Engineer: A strand histidine sits among nonpolar side chains in this site on a Streptomyces DUF4255 domain-containing protein.

The target is: MALQVPQPPQESRSAAEAGVELLAGLGRVRTAMLLPATADELRLAHPLQMYVIGLADLPGGLDRAQPVAWRYLVQHDSGPVALAETVRDEAGGHVFSQLNYGPFVAGTAGALAAAGREPGDAEVRLLHLPAVHLIAVWLHSPASDTLVPAAPAPPGIEANRAYPVAELFALLARDAPQDVLPPEAEDDRGGG

The starting minibinder is: MKYKITPRVQRYIDALKKLAKKENYIGMLIVLDRLFEIVGAKDGAEFFDWLYDYLEERAKEDEEYEILLDKFIDVAGESNSYYNAVVNYFIR

Here is the predicted structure of the unmutated complex.
Amino acid sequence: MALQVPQPPQESRSAAEAGVELLAGLGRVRTAMLLPATADELRLAHPLQMYVIGLADLPGGLDRAQPVAWRYLVQHDSGPVALAETVRDEAGGHVFSQLNYGPFVAGTAGALAAAGREPGDAEVRLLHLPAVHLIAVWLHSPASDTLVPAAPAPPGIEANRAYPVAELFALLARDAPQDVLPPEAEDDRGGG
Amino acid sequence: MKYKITPRVQRYIDALKKLAKKENYIGMLIVLDRLFEIVGAKDGAEFFDWLYDYLEERAKEDEEYEILLDKFIDVAGESNSYYNAVVNYFIR
Repeated sequence: MALQVPQPPQESRSAAEAGVELLAGLGRVRTAMLLPATADELRLAHPLQMYVIGLADLPGGLDRAQPVAWRYLVQHDSGPVALAETVRDEAGGHVFSQLNYGPFVAGTAGALAAAGREPGDAEVRLLHLPAVHLIAVWLHSPASDTLVPAAPAPPGIEANRAYPVAELFALLARDAPQDVLPPEAEDDRGGG
Repeated sequence: MKYKITPRVQRYIDALKKLAKKENYIGMLIVLDRLFEIVGAKDGAEFFDWLYDYLEERAKEDEEYEILLDKFIDVAGESNSYYNAVVNYFIR
């Protein structure tokens, strides 16, 4: 059984390639996520259509998720080094929107590997819940949907574990995403 | 600089320092999203460049800021795309 990799629009792939080529040449990227090589040493892999769902939409299930972007792993011989993203502009064209680096790159790659061990044929998608910063690989088929969270995952959520949709959504609905914020104080009312 | 370091802003930066030490990346992203709103930022690249410059200066003399700077670099692309503004500039 093999995962069905969706075919991205060629314009999306071309925009992602152009964006990676442009950013590989910038010497002043202020991160440890400098692409480790020239553009000709990098290649796009694992196209994923990214869907977004809000916390308020979870009771309606995955039917409420909306396709918003394409993401591609940027591969080097040493492993994945980034995720490239394209979005549609107002004219409907595909444009390069961002290059992601940091722990979600390895986390997405790990979740894809875990998803590849699941039985059955499924279309591979990516699901994002921005309010809690969950990224999950979404295995979609006519018979079922399964979600595999990428590290780093919200508290109580196990990365690289396949979840039934209802189970994962129930866990996400119980978390309080605001517990890391500092308390409000009187001087917070618009001024220093 | 671009945005003021008010006492409220400093409390959010202090929270980021604690979260960075714990490697609580999800918590850092939540705090960064709120800090973006608090400073009135409208552009992700400008927000992250401003914060990076502040953290880099503080990290010269403070190990907790050095840790925060390292972990901020790790999460910058997931909160507000630092490269969106650069790419849009070059593409447009």

Analyst: That histidine is the target's H133. All structures and outcomes here are computed predictions of the interface, not measurements. Substitutions are always in the binder, and the partners a binder residue touches belong to the target.

Engineer: What does L29V+V87L do?

Analyst: It is predicted to bind worse than the start. In helix 2, L29 touches target F104 and H133, while the shorter valine reaches only H133. In helix 4, position 87 goes from grazing target L23 to resting on S97. Either substitution could be responsible.

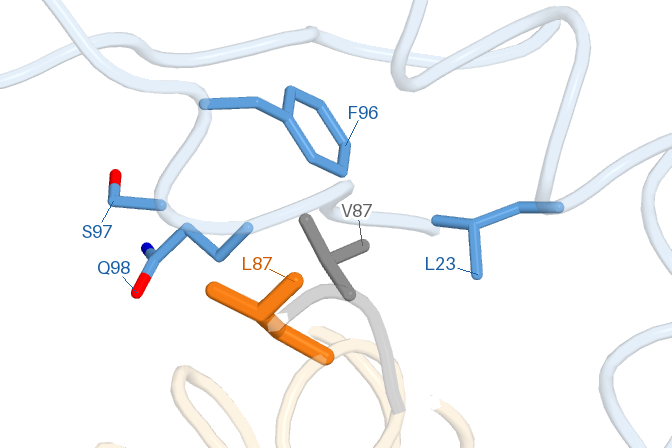
V87L near target L23, F96, S97 and Q98, with the old side chain gray, the new one orange and target residues blue. In every panel, a dashed line is a polar contact in that particular model; the discussion ignores those that don't recur across predictions.

Engineer: And Y12V, in helix 1?

Analyst: That is predicted to be harmless, with no real gain, so the start stays. The pose shifts, but valine lies against target P182 as tyrosine does, suggesting that a small nonpolar group suffices.

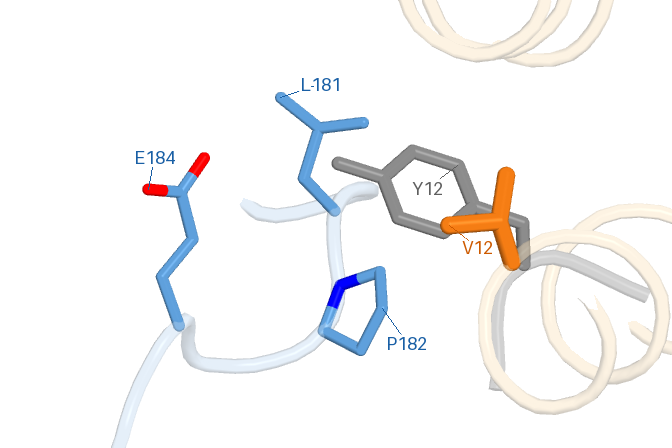
Y12V beside target L181, P182 and E184.

Engineer: How about F48L+N84R?

Analyst: This mutant is predicted to bind better and becomes the best design so far. Position 48, in helix 3, has no stable target contact either way. N84 grazes target S97 and Q98, while R84 has no steady partner here. The benefit may come through the shifted pose, where binder Y83 hydrogen-bonds to R71 and binder D74 meets P103.

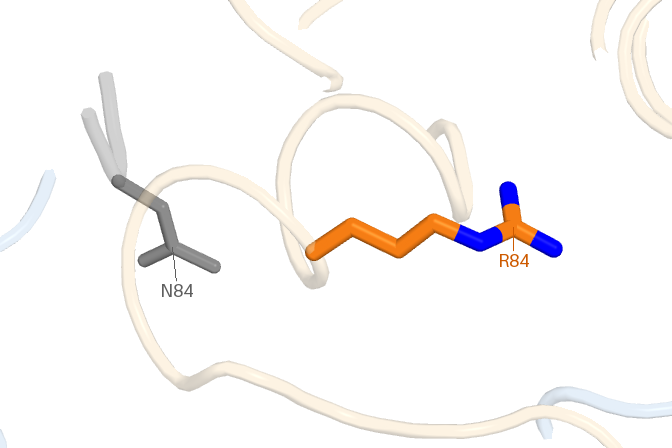
N84R, with the old binder laid onto the new pose and no target residue close enough to draw.

Engineer: What about L69F+Y83F, both in helix 4?

Analyst: The pair is predicted to be harmful. Without its hydroxyl, residue 83 cannot hydrogen-bond to target R71, and it leaves H128 for the stretch from Q98 to Y101 as the binder moves. Position 69 loses only a faint touch on R30, so the missing bond is a plausible but unisolated cause.

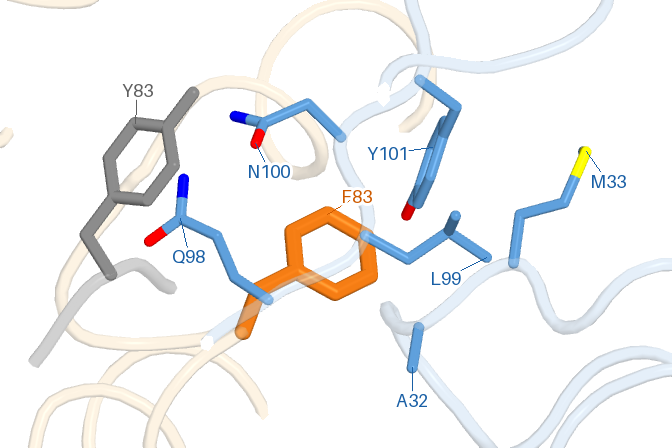
Y83F near target Q98 through Y101, with the old binder laid onto the new pose.

Engineer: And R11Y+E78D?

Analyst: It is predicted to bind worse. Tyrosine in helix 1 still touches target P182 but cannot keep arginine's salt bridges to D187 and D188. In helix 4, the shorter aspartate gives up glutamate's salt bridge to R71 and hydrogen bond to N100, bonding instead to the backbone of G102 and F104. Both losses may matter.

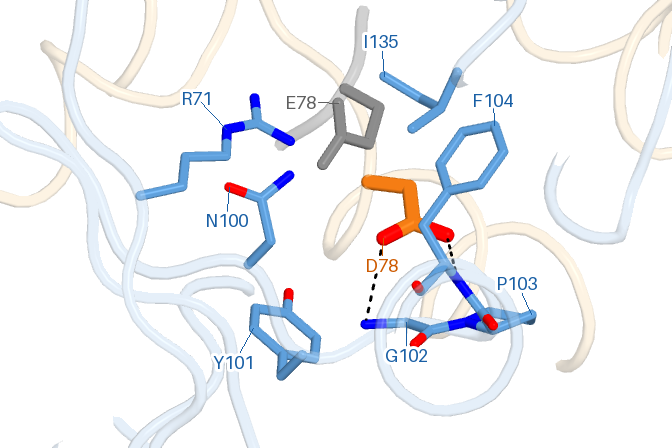
E78D among target R71, N100, G102 and F104.

Engineer: What happens with D74H+E78Y?

Analyst: This one is predicted to be very damaging. Tyrosine lies against target P103, F104 and P152, without the polar links to R71 and N100. Histidine at 74 keeps P103 but loses G102. Helix 4 trades two acids for rings, whose bulk may force the accompanying shift in pose.

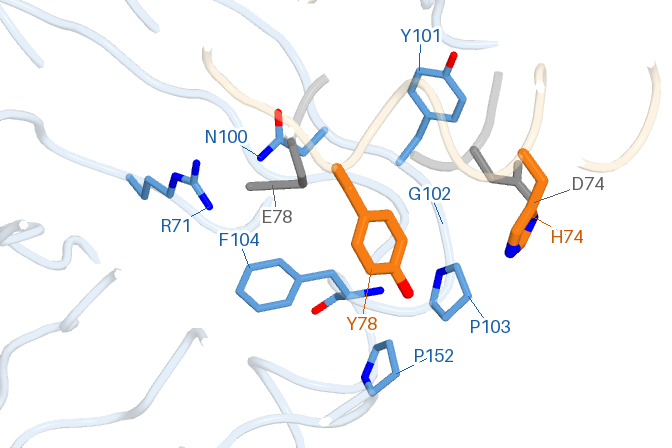
D74H+E78Y with target R71, N100, P103, F104 and P152.

Engineer: And G27N alone?

Analyst: It is predicted to be harmful. Glycine in helix 2 only brushes target V180. Asparagine presses against it, while binder L19 and V31 lose their hold on that valine. The added side chain seems to displace useful nonpolar packing.

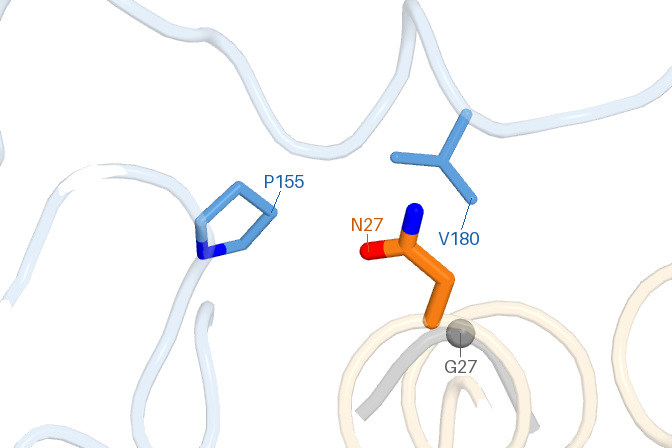
G27N beside target P155 and V180.

Engineer: How does L29N fare?

Analyst: The mutant is predicted to bind far worse. Leucine's packing against target F104 and H133 gives way to a complex that cannot be placed reliably. An amide may be poorly suited to sitting against those rings.

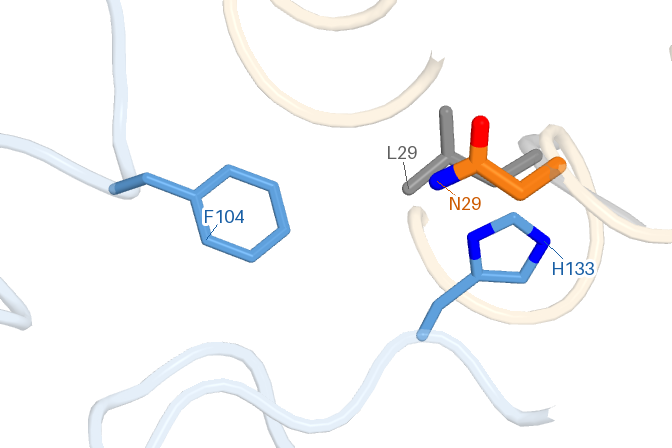
L29N laid onto the earlier pose, beside target F104 and H133.

Engineer: What about T6I+E78K?

Analyst: That is predicted to be severely harmful, and its pose is uncertain. Isoleucine lacks the hydroxyl of loop residue T6, which hydrogen-bonds to the backbone of target G192. Lysine reverses the charge facing target R71, so repulsion is plausible, though the effects cannot be separated.

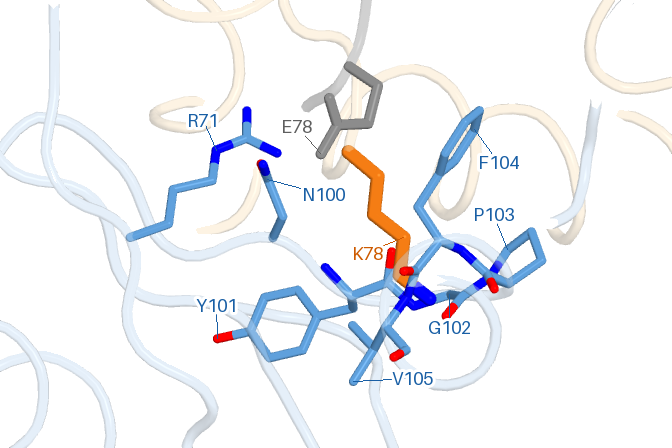
E78K laid onto the earlier pose, near target R71, N100 and F104.

Engineer: And G27I+R34H, both in helix 2?

Analyst: Together they are predicted to be highly damaging, leaving no trustworthy pose. Isoleucine may crowd target V180 where glycine leaves room, and histidine may not reach L181 as the long arginine does.

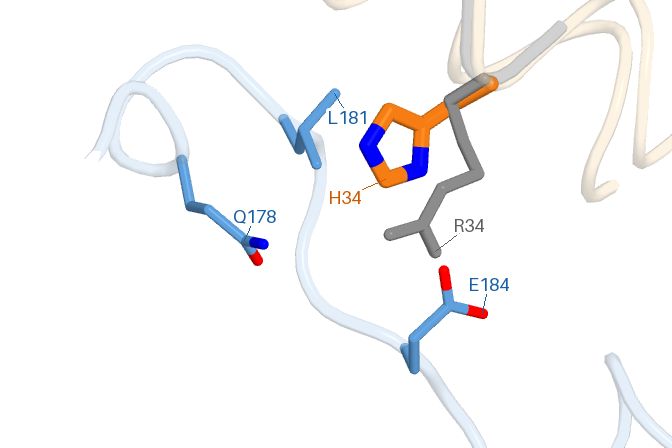
R34H laid onto the earlier pose, near target Q178, L181 and E184.

Engineer: What does L29S+L69D do?

Analyst: It is predicted to be tolerated, about level with the best design so far, and is not kept. Serine loses target F104 and only skims P130 and H133, while position 69 loses its slight touch on R30. The binder resettles, with its Y25 against H133 and its E78 bonded to H128. That may compensate, so leucine is not indispensable.

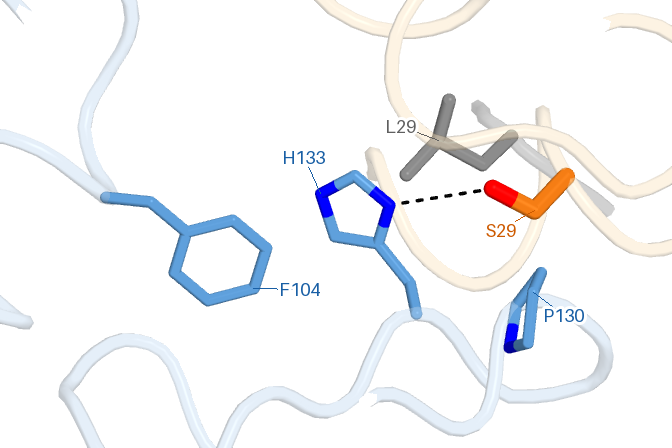
L29S with target F104, P130 and H133.

Engineer: And S79A, in helix 4?

Analyst: It is predicted to bind far better and is carried forward. Neither side chain steadily touches the target, so the effect looks indirect. Alanine favors helices more than serine does and may help seat this segment. In the shifted pose, binder N24, N80 and S81 gain hydrogen bonds to Q178, Q98 and R71, respectively.

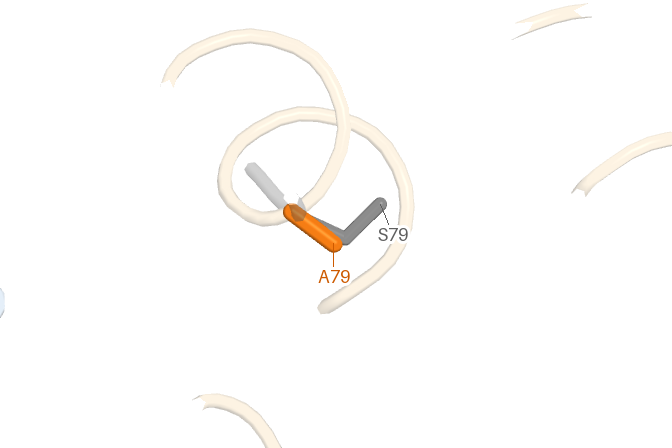
S79A, with no target residue close enough to draw.

Engineer: How about E37Y+E78A?

Analyst: The pair is predicted to be harmless but no improvement, so it is set aside. Position 37, in helix 2, has no steady partner either way. Alanine keeps target F104 while losing the links to R71 and N100. Those links appear dispensable here, so the other replacements at 78 may suffer from poor fit or from their companion substitutions.

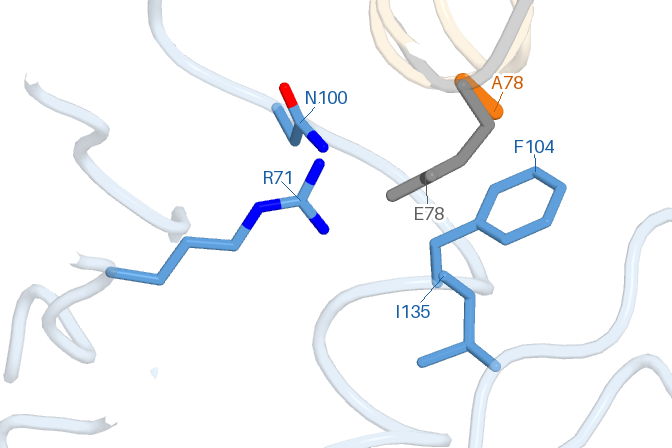
E78A with target R71, N100, F104 and I135.

Engineer: And Y52E+F90G?

Analyst: This mutant is predicted to be advantageous and becomes the best design so far. In helix 3, tyrosine has no stable contact, while glutamate just reaches target R28, a possible charge match. Loop position 90 has no steady partner before or after. Binder E78 gains packing against I135, but the contacts explain little of the benefit.

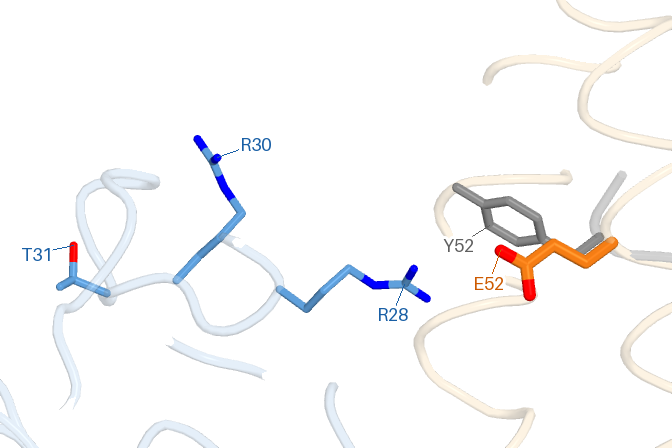
Y52E near target R28, R30 and T31.

Engineer: What about L29Y+I30N?

Analyst: It is predicted to bind worse. Tyrosine keeps leucine's partners, target F104 and H133. Next door, isoleucine's packing on V180 and L181 fades to glancing contacts with asparagine. A polar amide probably suits that greasy patch poorly, though tyrosine may contribute.

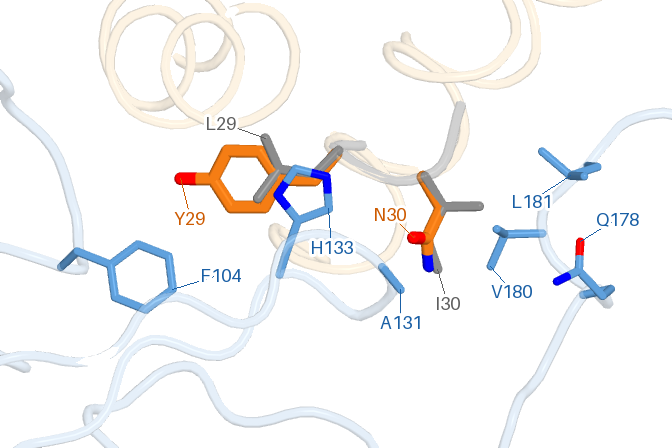
L29Y+I30N with target F104, H133, V180 and L181.

Engineer: And L29Y+R84H?

Analyst: That combination is predicted to be harmful. Tyrosine again retains target F104 and H133. In the best design so far, binder R84 forms a salt bridge with E85, touches V87 and hydrogen-bonds to S97. The shorter, mostly neutral histidine keeps none of these, which may explain part of the decline.

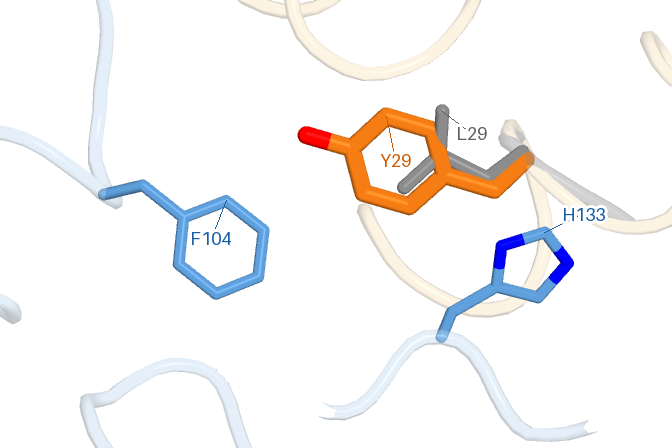
L29Y beside target F104 and H133.

Engineer: How does N24F+G77N fare?

Analyst: It is predicted to be damaging. Loop residue 24 trades its hydrogen bond to target Q178 for packing on P155 and V180. In helix 4, residue 77 keeps its backbone bond to Q98 and adds contacts from Q98 to N100. However, binder A15 loses P182 and binder I30 loses L181, so the new contacts may cost more useful ones.

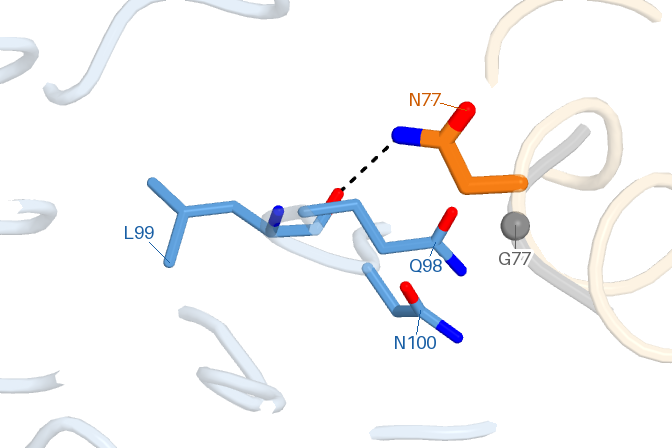
G77N with target Q98, L99 and N100.

Engineer: And L29Y+D74H?

Analyst: This mutant is predicted to bind far worse. Tyrosine still meets target F104 and H133, while histidine keeps G102 but loses P103. Binder N24 and Y25 also let go of Q178 and P152. Every mutant carrying either substitution fares poorly, but neither appears alone.

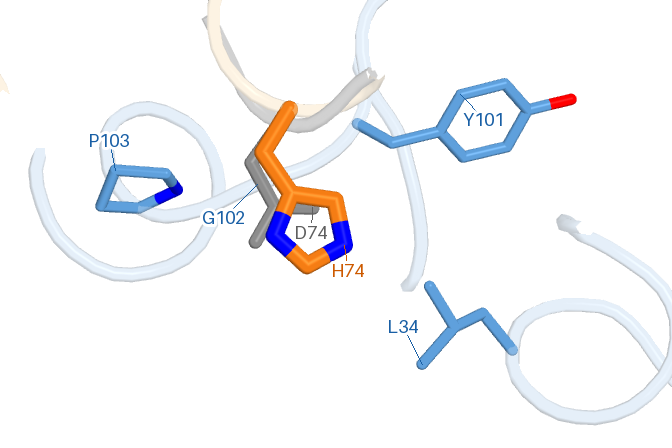
D74H near target L34, Y101, G102 and P103.

Engineer: Which design comes out best overall?

Analyst: The one carrying F48L+Y52E+S79A+N84R+F90G, which is predicted to bind far better than the start, with a confidently modelled interface.

Its sequence is: MKYKITPRVQRYIDALKKLAKKENYIGMLIVLDRLFEIVGAKDGAEFLDWLEDYLEERAKEDEEYEILLDKFIDVAGEANSYYRAVVNYGIR

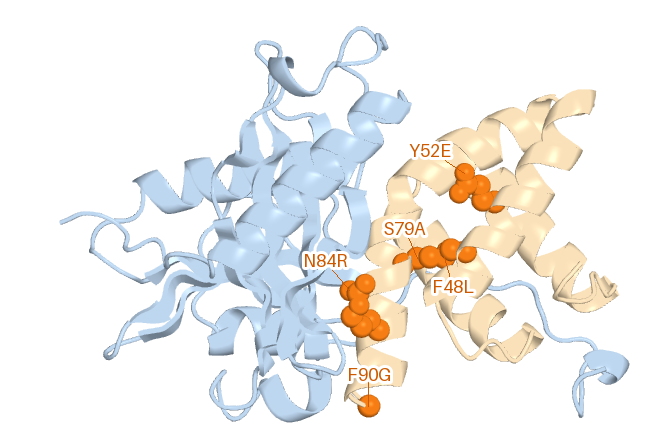
The final complex, with the target pale blue, the binder pale orange and side chains that differ from the start as orange spheres.

Engineer: So what does this target want from a binder?

Analyst: The predictions favor nonpolar packing on target V180, L181 and P182 from binder positions 12, 15, 19, 30 and 31, with glycine leaving room at 27. Binder R8 and R11 match the neighboring acids, and N24 bonds to target Q178. At target H133, they favor binder L29 for packing and D33 for hydrogen bonding.

Along helix 4, they favor alanine at 79, the clearest single gain, with aspartate at 74 against target P103 and arginine at 84 facing target E85. Position 78 accepts glutamate or alanine beside target F104.

They argue against asparagine at binder 27 or 29. Less certainly, because the evidence comes from paired substitutions, they disfavor tyrosine at 29, histidine at 74, a polar residue at 30, losing arginine at 11 or 84, and aspartate, tyrosine or lysine at 78.